The starting design is an antibody Fv directed at a type II toxin-antitoxin system RelE/ParE family toxin from Nitrospirota.

Target: MERGDLAFHPKASEEYIEALGWYAQCGEHLGQGFEQEIDRSLRLIADSPERWPHHEPHHRRILVRRFPYVIVYFLQGAKVWIVAIAHGHRKPGYWRSRTVPI

Starting design: VH: EVQLVESGGGLVQPGGSLRLSCVASGLTFSSNYMSWVRQAPGKGLEWVSAISPFTNITYYSDSVKGRFTISRDSSMNTLYLQMDSLRVEDTAVYFCARLPRGLFARYLDQNPQDYYWGQGTLVTVSS VL: QSVVTQPPSVSAAPGQKVTISCSGGSFNFDSSFVSWYQQLPGTAPKLLIYDNNKRRSGIPDRFSGSKSGTSATLDITGLQTGDEADYYCGTWDSSLGVWVFGGGTKLTVL

Folding the sequences together gives this model.
């Protein structure tokens, strides 16, 4: 099993922080749960980056447990790029314009 | 350079209260996971509590849950530990520390010299 | 219950190698990232290794970490008398929402 370095697109980081703030305002346990489920999903990606569904030419996604979010990422050599922490009600593919350093 | 300085330790009777403070320079608390870790005399390290970056999400060890409250004041760049209903077994040196944790936090700050500990403040709970 | 086990002590002569183990049968090391800390007598702990095998800036390469399955190790080669300290492993247990330290290992350089 190969573990690549994870990297975050700045807009994916912003999406995570905004969502976390939202759930924390809704309740302390929801904030804790969201933080834990995102971290769990990121570790699953890091452990098995090629396991998860591939619906775009370069992008893969994993559903976050308990929360209506999808983590969108792609592989670039040994590096795993997290490009979106996407709420399920967002337009499909809205993150496609997000570019990363080559 | 990162520097963490704890204060507020002292001698207190069982059932009493203390408030510990940790002031940082070179590190912004609001963007970092921060923890309190304690060490009883002659014993190992025991994690006490943590607070998440950007929010008020807190975590506690079972030994302190319901008695201790971690918080931060971002405008003062200060971390707090309010300790209530103190017991003799809470006697320890209390450290303020930034501990590595979570893949998101690892991405945000890949500068390991920022994973510092303060020098500690002694809390003694005794009659 | 998150129990992380370390040998209580190890010893070796100057110039030799020691290996300090860290294992937690009850928590999931497969998805965790392990950190290693050095605590010199009378001082605060200091981070040596993060993310299983990455050295903190300024730590000599004679300190190395690795992780395999439910076990992690800290290797120290070229032992020096200044390495005599307590060593702790630590990790975040995301399933329990707690940070866990090993019980610590006292290194004696003879």
């Amino acid at each position: 099993m190969e573990r690549g370095d994870l990297a975050f697109h700045p807009k994916a980081s912003e999406e995570y922080i905004e969502a976390l703030g939202w759930y924390a305002q809704c309740g302390e346990h929801l904030g804790q749960g969201f933080e834990q489920e995102i971290d769990r999903s990121l570790r699953l990606i890091a452990d098995s980056p090629e396991r998860w569904p591939h619906h775009e030419p370069h992008h893969r996604r994993i559903l976050v447990r308990r929360f209506p979010y999808v983590i969108v990422y792609f592989l670039q050599g040994a590096k795993v790029w997290i490009v979106a922490i996407a709420h399920g009600h967002r337009k499909p593919g809205y993150w496609r314009s997000r570019t990363v350093p080559i | 350079e990162v520097q963490l300085v704890e204060s507020g330790g002292g001698l207190v009777q069982p059932g009493g209260s203390l408030r510990l403070s940790c002031v940082a320079s070179g590190l912004t608390f609001s963007s970092n996971y921060m923890s309190w870790v304690r060490q009883a005399p002659g014993k190992g390290l025991e994690w006490v509590s943590a607070i998440s970056p950007f929010t008020n999400i807190t975590y506690y060890s079972d030994s302190v849950k319901g008695r201790f409250t971690i918080s931060r004041d971002s405008s003062m760049n200060t971390l707090y530990l309010q300790m209530d209903s103190l017991r003799v077994e809470d006697t320890a040196v209390y450290f303020c520390a930034r501990l590595p944790r979570g893949l998101f936090a690892r991405y945000l700050d890949q500068n390991p010299q920022d994973y510092y500990w303060g020098q500690g403040t002694l809390v003694t709970v005794s009659s | 219950q998150s129990v992380v086990t370390q040998p209580p002590s190890v010893s070796a002569a100057p110039g030799q190698k020691v290996t300090i183990s860290c294992s937690g049968g009850s928590f999931n090391f497969d998805s965790s990232f392990v950190s290693w800390y050095q605590q010199l007598p009378g001082t605060a702990p200091k981070l040596l290794i993060y993310d299983n095998n990455k050295r903190r800036s300024g730590i000599p390469d004679r300190f190395s970490g690795s992780k395999s399955g439910t076990s992690a190790t800290l290797d120290i080669t070229g032992l020096q008398t200044g390495d005599e300290a307590d060593y702790y492993c630590g990790t975040w247990d995301s399933s329990l929402g707690v940070w866990v330290f090993g019980g610590g290992t006292k290194l004696t350089v003879l």

Numbering is sequential along each chain; H: and L: mark the heavy and light chains, and unprefixed residues belong to the target. All structures and outcomes are computed, with nothing measured in a laboratory.

CDR-H2 lies across helical residues I17, L20, A24, G31 and Q32. Nearby, E35 accepts hydrogen bonds from H:Y33, H:S52 and H:Y59 and forms a salt bridge with H:R101. CDR-H3 reaches strand residues L6 to F8 and the helices around Y16 and L42, while the light chain meets R43. Each variant is compared with the working design, the best so far.

## Variant 1

The replacements are Y to H at position H:33, Y to V at H:59 and G to A at H:102. Both tyrosines hydrogen-bond to E35, H:Y59 also rests against Q32, and the glycine grazes D39. The modelled interface deteriorates. Histidine keeps its bond, but valine only brushes Q32, alanine adds little and the pose shifts. Weaker anchoring at E35 may be responsible.

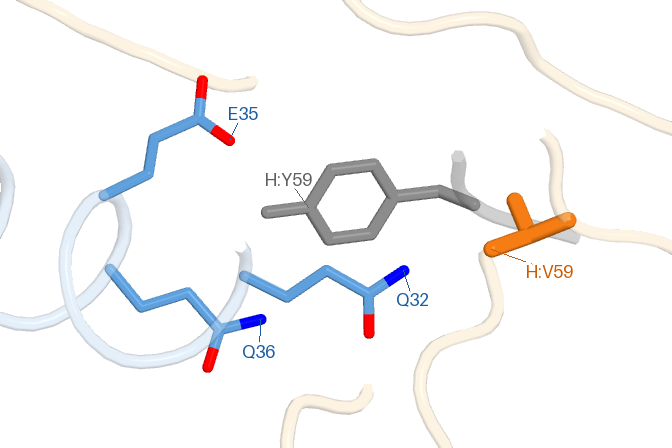
Y to V at H:59 near Q32, E35 and Q36, with the old side chain gray, the new orange and target residues blue. Here and below, any dashes link polar atoms that lie close in one sampled model; the description keeps to bonds found in a majority of the models.

## Variant 2

Y to M at position H:59 removes the same E35 partner, while D to S at L:30 alters a residue that skims D47. Predicted affinity decreases sharply. No reliable binding arrangement emerges; methionine's lack of a hydroxyl for E35 is a plausible cause.

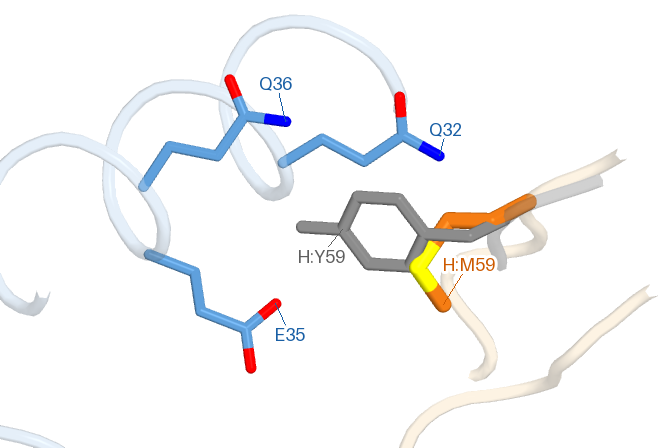
Y to M at H:59 beside Q32, E35 and Q36.

## Variant 3

This variant combines F to L at position H:54, D to E at L:30 and S to I at L:31, whose original residues meet I17, D47 (faintly) and R43, respectively. Predicted affinity is essentially unchanged. Leucine still covers I17 and glutamate still skims D47, while isoleucine trades R43 for L44 and D47, apparently an even exchange.

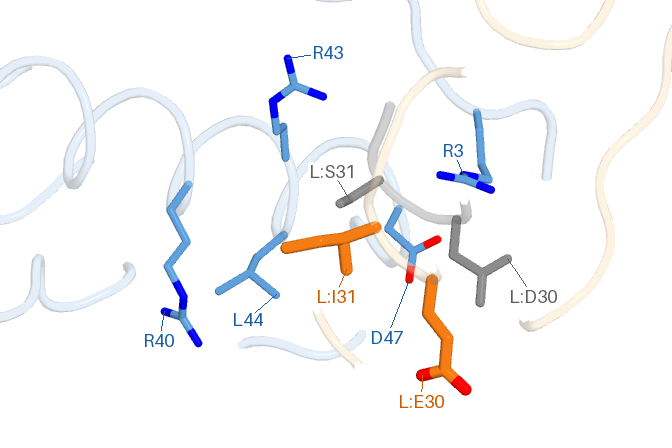
S to I at L:31 and D to E at L:30, with R43, L44 and D47.

## Variant 4

S to L at position L:31 replaces an R43 partner, and F to L at L:33 replaces a ring that grazes R3. The predicted effect is neutral. L:L31 settles against L44 and L:L33 takes over contact with R43, suggesting an adaptable edge.

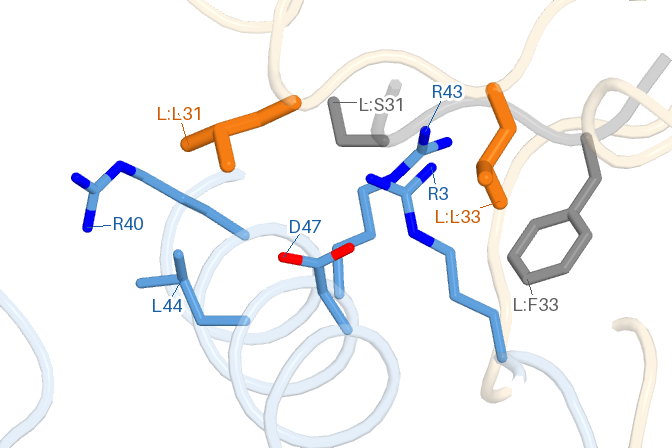
S to L at L:31 and F to L at L:33, with R3, R43 and L44.

## Variant 5

Y to F at position H:33 removes a hydroxyl bonded to E35. It accompanies I to V at H:57, which sits on L20, A24, G31 and Q32, and S to N at L:32, marginally touching R3. The modelled interface holds level. Neither phenylalanine nor asparagine makes lasting contact, while valine retains its neighbours except A24. The H:33 bond thus seems dispensable here.

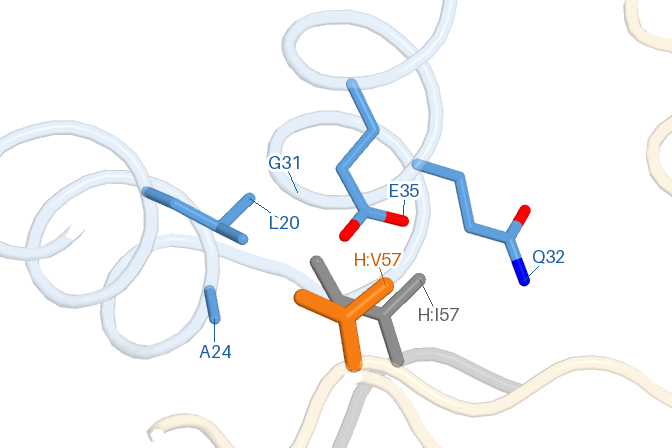
I to V at H:57 among L20, A24, G31 and Q32.

## Variant 6

S to K at position H:52 replaces another E35 donor, and F to I at H:104 removes a ring lying against F8, S13, Y16 and I17. The pair is predicted to weaken binding. Neither new residue engages the target, the pose moves and H:Y33 loses E35. Lysine may be too long for the serine's site, although its effect is not isolated.

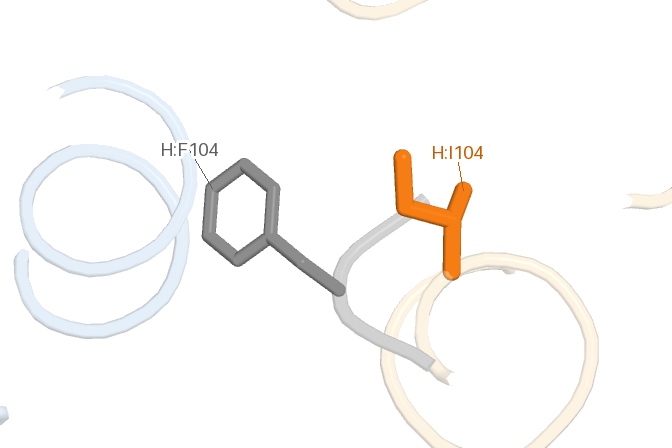
F to I at H:104 in superimposed models, with no target residue near enough to draw.

## Variant 7

T to F at position H:55 changes a contact with L20, and S to K at L:94 changes a hydrogen-bond partner of R43. The predicted effect is strongly negative. The complex cannot be placed with confidence, so contacts offer no explanation.

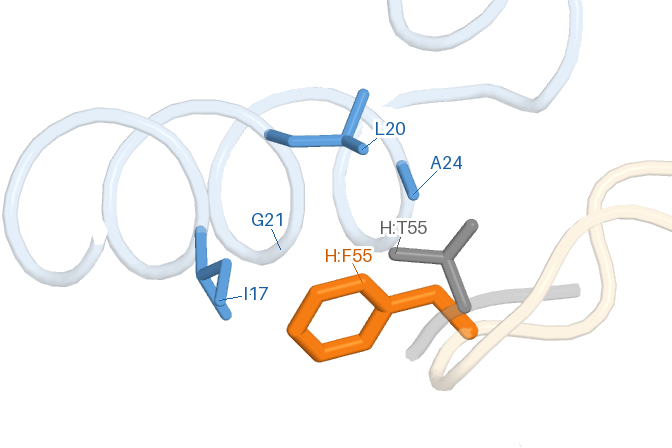
T to F at H:55 near I17, L20, G21 and A24.

## Variant 8

Two E35 donors change together: S to T at position H:52 and Y to H at H:59. The modelled interface deteriorates severely, leaving no dependable pose. Both new residues can donate hydrogen bonds, so reach and geometry probably matter as well as polarity.

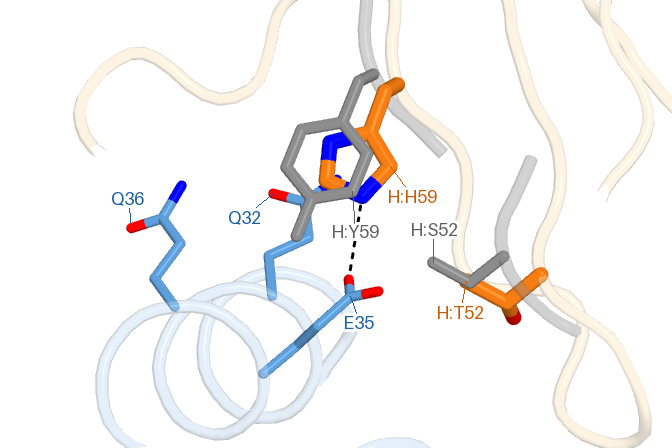
Y to H at H:59 and S to T at H:52, with Q32, E35 and Q36.

## Variant 9

T to N at position H:55 alters the L20 contact, and T to V at H:58 replaces a residue bonded to E28 and, through its backbone, Q32. Predicted affinity stays about the same. The binder adopts a different pose, however, with asparagine brushing I17 and E18 and valine disengaged, so this says little about tolerance in the original arrangement.

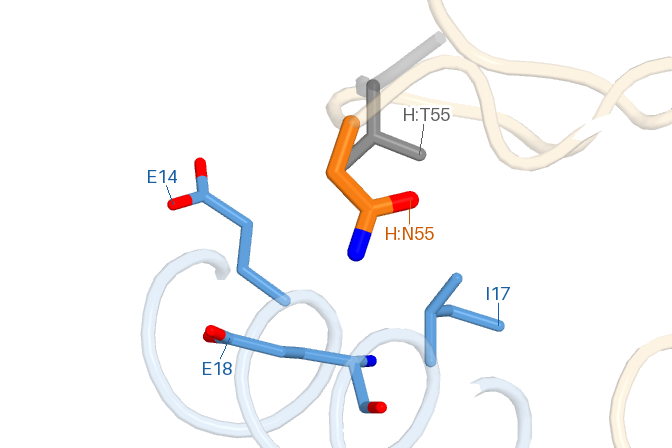
T to N at H:55 in superimposed models, near E14, I17 and E18.

## Variant 10

I to K at position H:57 affects the patch around L20. It comes with Y to F at H:107, which contacts A7 and F8 and bonds to the F8 backbone, and N to Q at L:52, which has no steady partner. The combination is predicted to weaken binding greatly. No credible pose results; placing a charge on the largely nonpolar H:57 patch is one possible reason.

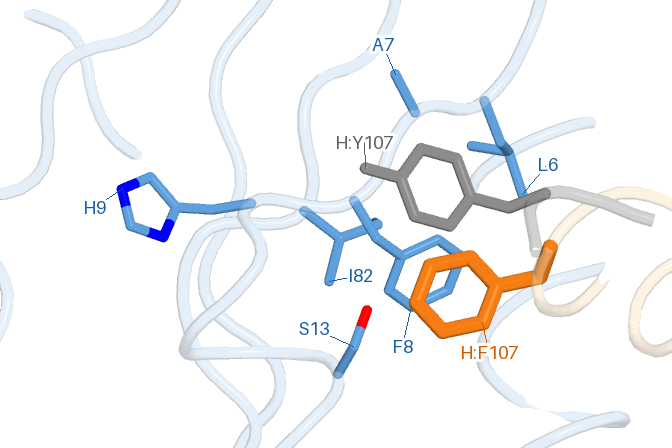
Y to F at H:107 in superimposed models, near L6, A7, F8 and S13.

## Variant 11

Y to P at position H:59 and R to T at H:101 replace a hydrogen-bond donor and the salt-bridge partner of E35. Predicted affinity decreases. Both new residues are disengaged, and H:Y33 also releases E35 as the binder shifts, consistent with this glutamate helping to fix the pose.

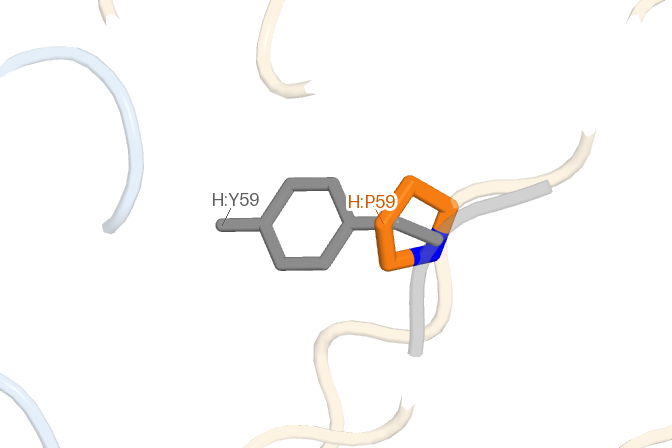
Y to P at H:59 in superimposed models, with no target residue within drawing range.

## Variant 12

L to M at position H:103 changes a residue against L6, L42 and R43. It is joined by F to L at H:104, on the F8 to I17 surface, and D to Q at L:30, beside D47. The predicted effect is negligible. Methionine keeps those contacts and adds M1, glutamine disengages, and leucine lies against Y16, E35, D39 and L42, bonding to D39 through its backbone. The ring at H:104 appears replaceable.

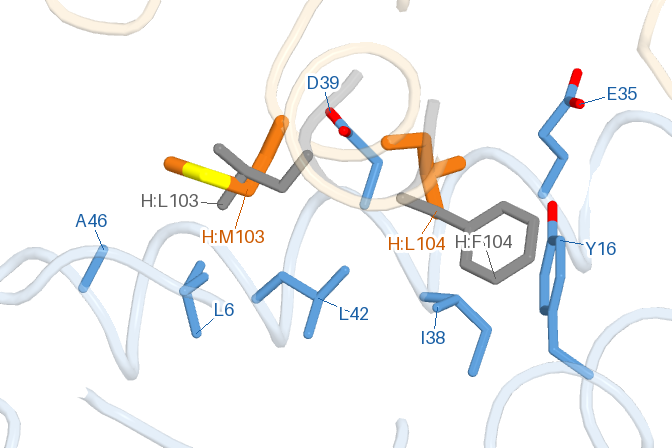
F to L at H:104 and L to M at H:103, with L6, Y16, D39 and L42.

## Variant 13

F to S at position H:104 and Y to I at H:107 remove the rings that flank F8. The modelled interface improves greatly, and this becomes the working design. Serine bonds to D39 through both side chain and backbone, while isoleucine occupies F8, S13, Y16 and L42, much of the phenylalanine's former site. H:L108 gains Y16 and I17, and L:S94 bonds to D39. The loop seems to match polar and nonpolar surfaces better, though neither replacement can take sole credit.

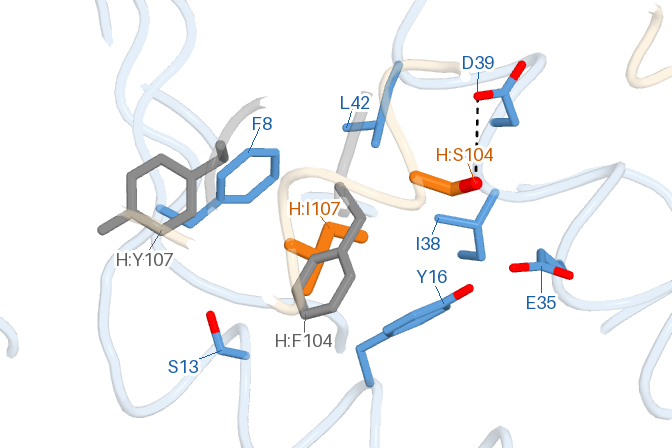
Y to I at H:107 and F to S at H:104 in superimposed models, with F8, Y16, D39 and L42.

## Variant 14

The new working design receives T to Y at position H:55, R to Y at H:106 and S to I at L:31. The old residues respectively contact L20, graze R3 and F8, and bond to R43 through the backbone. Predicted affinity increases, and all three are carried forward. H:Y55 covers I17, L20 and G21 and bonds to the I17 backbone, which the phenylalanine of variant 7 could not do with its side chain. H:Y106 rests on R3 and F8, and L:I31 keeps the R43 bond while adding packing. Broader coverage probably explains the joint gain.

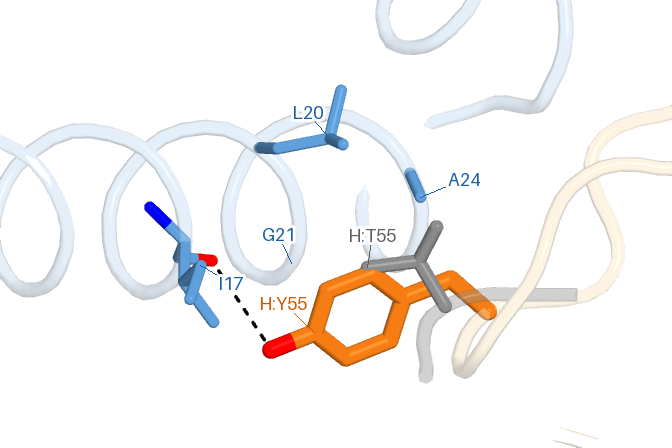
T to Y at H:55 against I17, L20, G21 and A24.

## Variant 15

S to I at position H:30 changes a residue without steady target contact, and G to P at H:102 replaces one whose backbone now bonds to R3. The predicted effect is negative. Isoleucine stays unengaged, proline meets D39 instead of R3, and the salt bridge between H:R101 and E35 disappears. As with alanine in variant 1, a side chain here may restrict the loop.

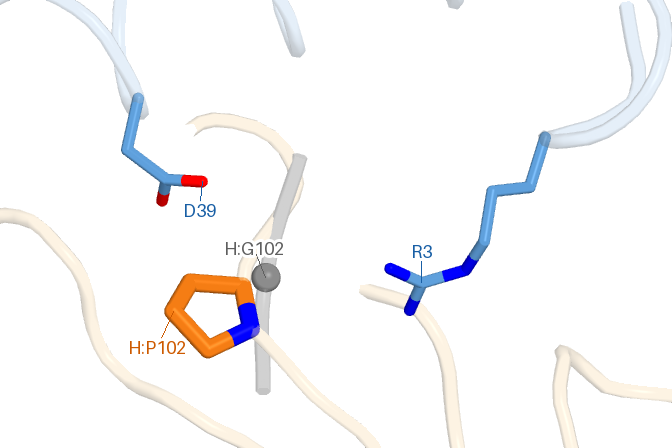
G to P at H:102, with R3 and D39.

## Variant 16

The replacements are N to E at position L:28, F to E at L:33 and S to R at L:94. The original residues brush R43, cover M1 and R3, and bond to D39, respectively. The modelled interface is little changed, so the working design stands. Salt bridges join L:E28 to R40, L:E33 to R43 and L:R94 to D39. Desolvation, lost packing and the closeness of L:E33 to the like-charged D39 may cancel their benefit.

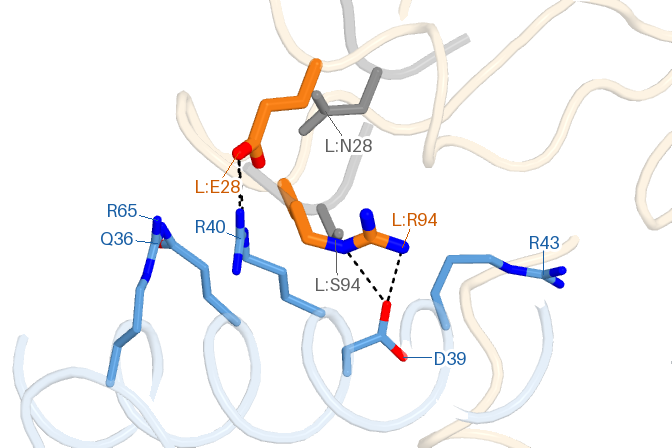
S to R at L:94 and N to E at L:28, with Q36, D39, R40 and R43.

## What the target favors

The best design is variant 14, which includes the replacements of variant 13. Its modelled interface is confident and greatly improved over the start.

Final design: VH: EVQLVESGGGLVQPGGSLRLSCVASGLTFSSNYMSWVRQAPGKGLEWVSAISPFYNITYYSDSVKGRFTISRDSSMNTLYLQMDSLRVEDTAVYFCARLPRGLSAYILDQNPQDYYWGQGTLVTVSS VL: QSVVTQPPSVSAAPGQKVTISCSGGSFNFDISFVSWYQQLPGTAPKLLIYDNNKRRSGIPDRFSGSKSGTSATLDITGLQTGDEADYYCGTWDSSLGVWVFGGGTKLTVL

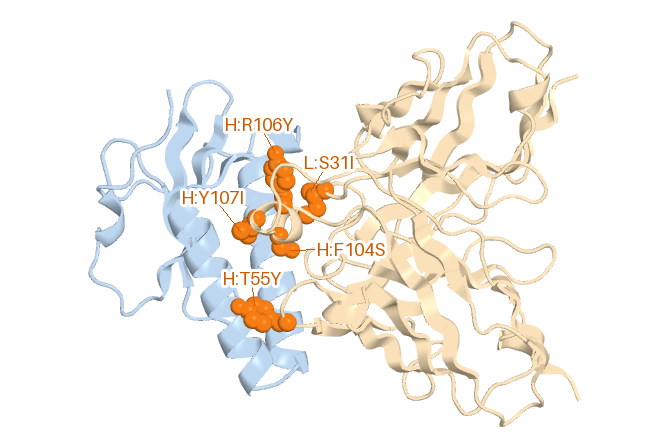
The final complex, with the target pale blue, the binder pale orange and side chains differing from the start as orange spheres.

The predictions favor holding E35 with tyrosine at H:59 and arginine at H:101, and covering the helical patch from I17 to Q32 with tyrosine at H:55 and an aliphatic residue at H:57. In CDR-H3 they favor a small hydroxyl for D39 at H:104, nonpolar side chains at H:103, H:107 and H:108 over L6, F8, Y16 and L42, and an aromatic ring at H:106 against R3 and F8. The light chain is more permissive, and extra salt bridges there bring no net predicted gain.

Although these replacements were never tested alone, the predictions argue against substituting H:Y59, enlarging H:S52 or H:G102, and introducing lysine at H:57.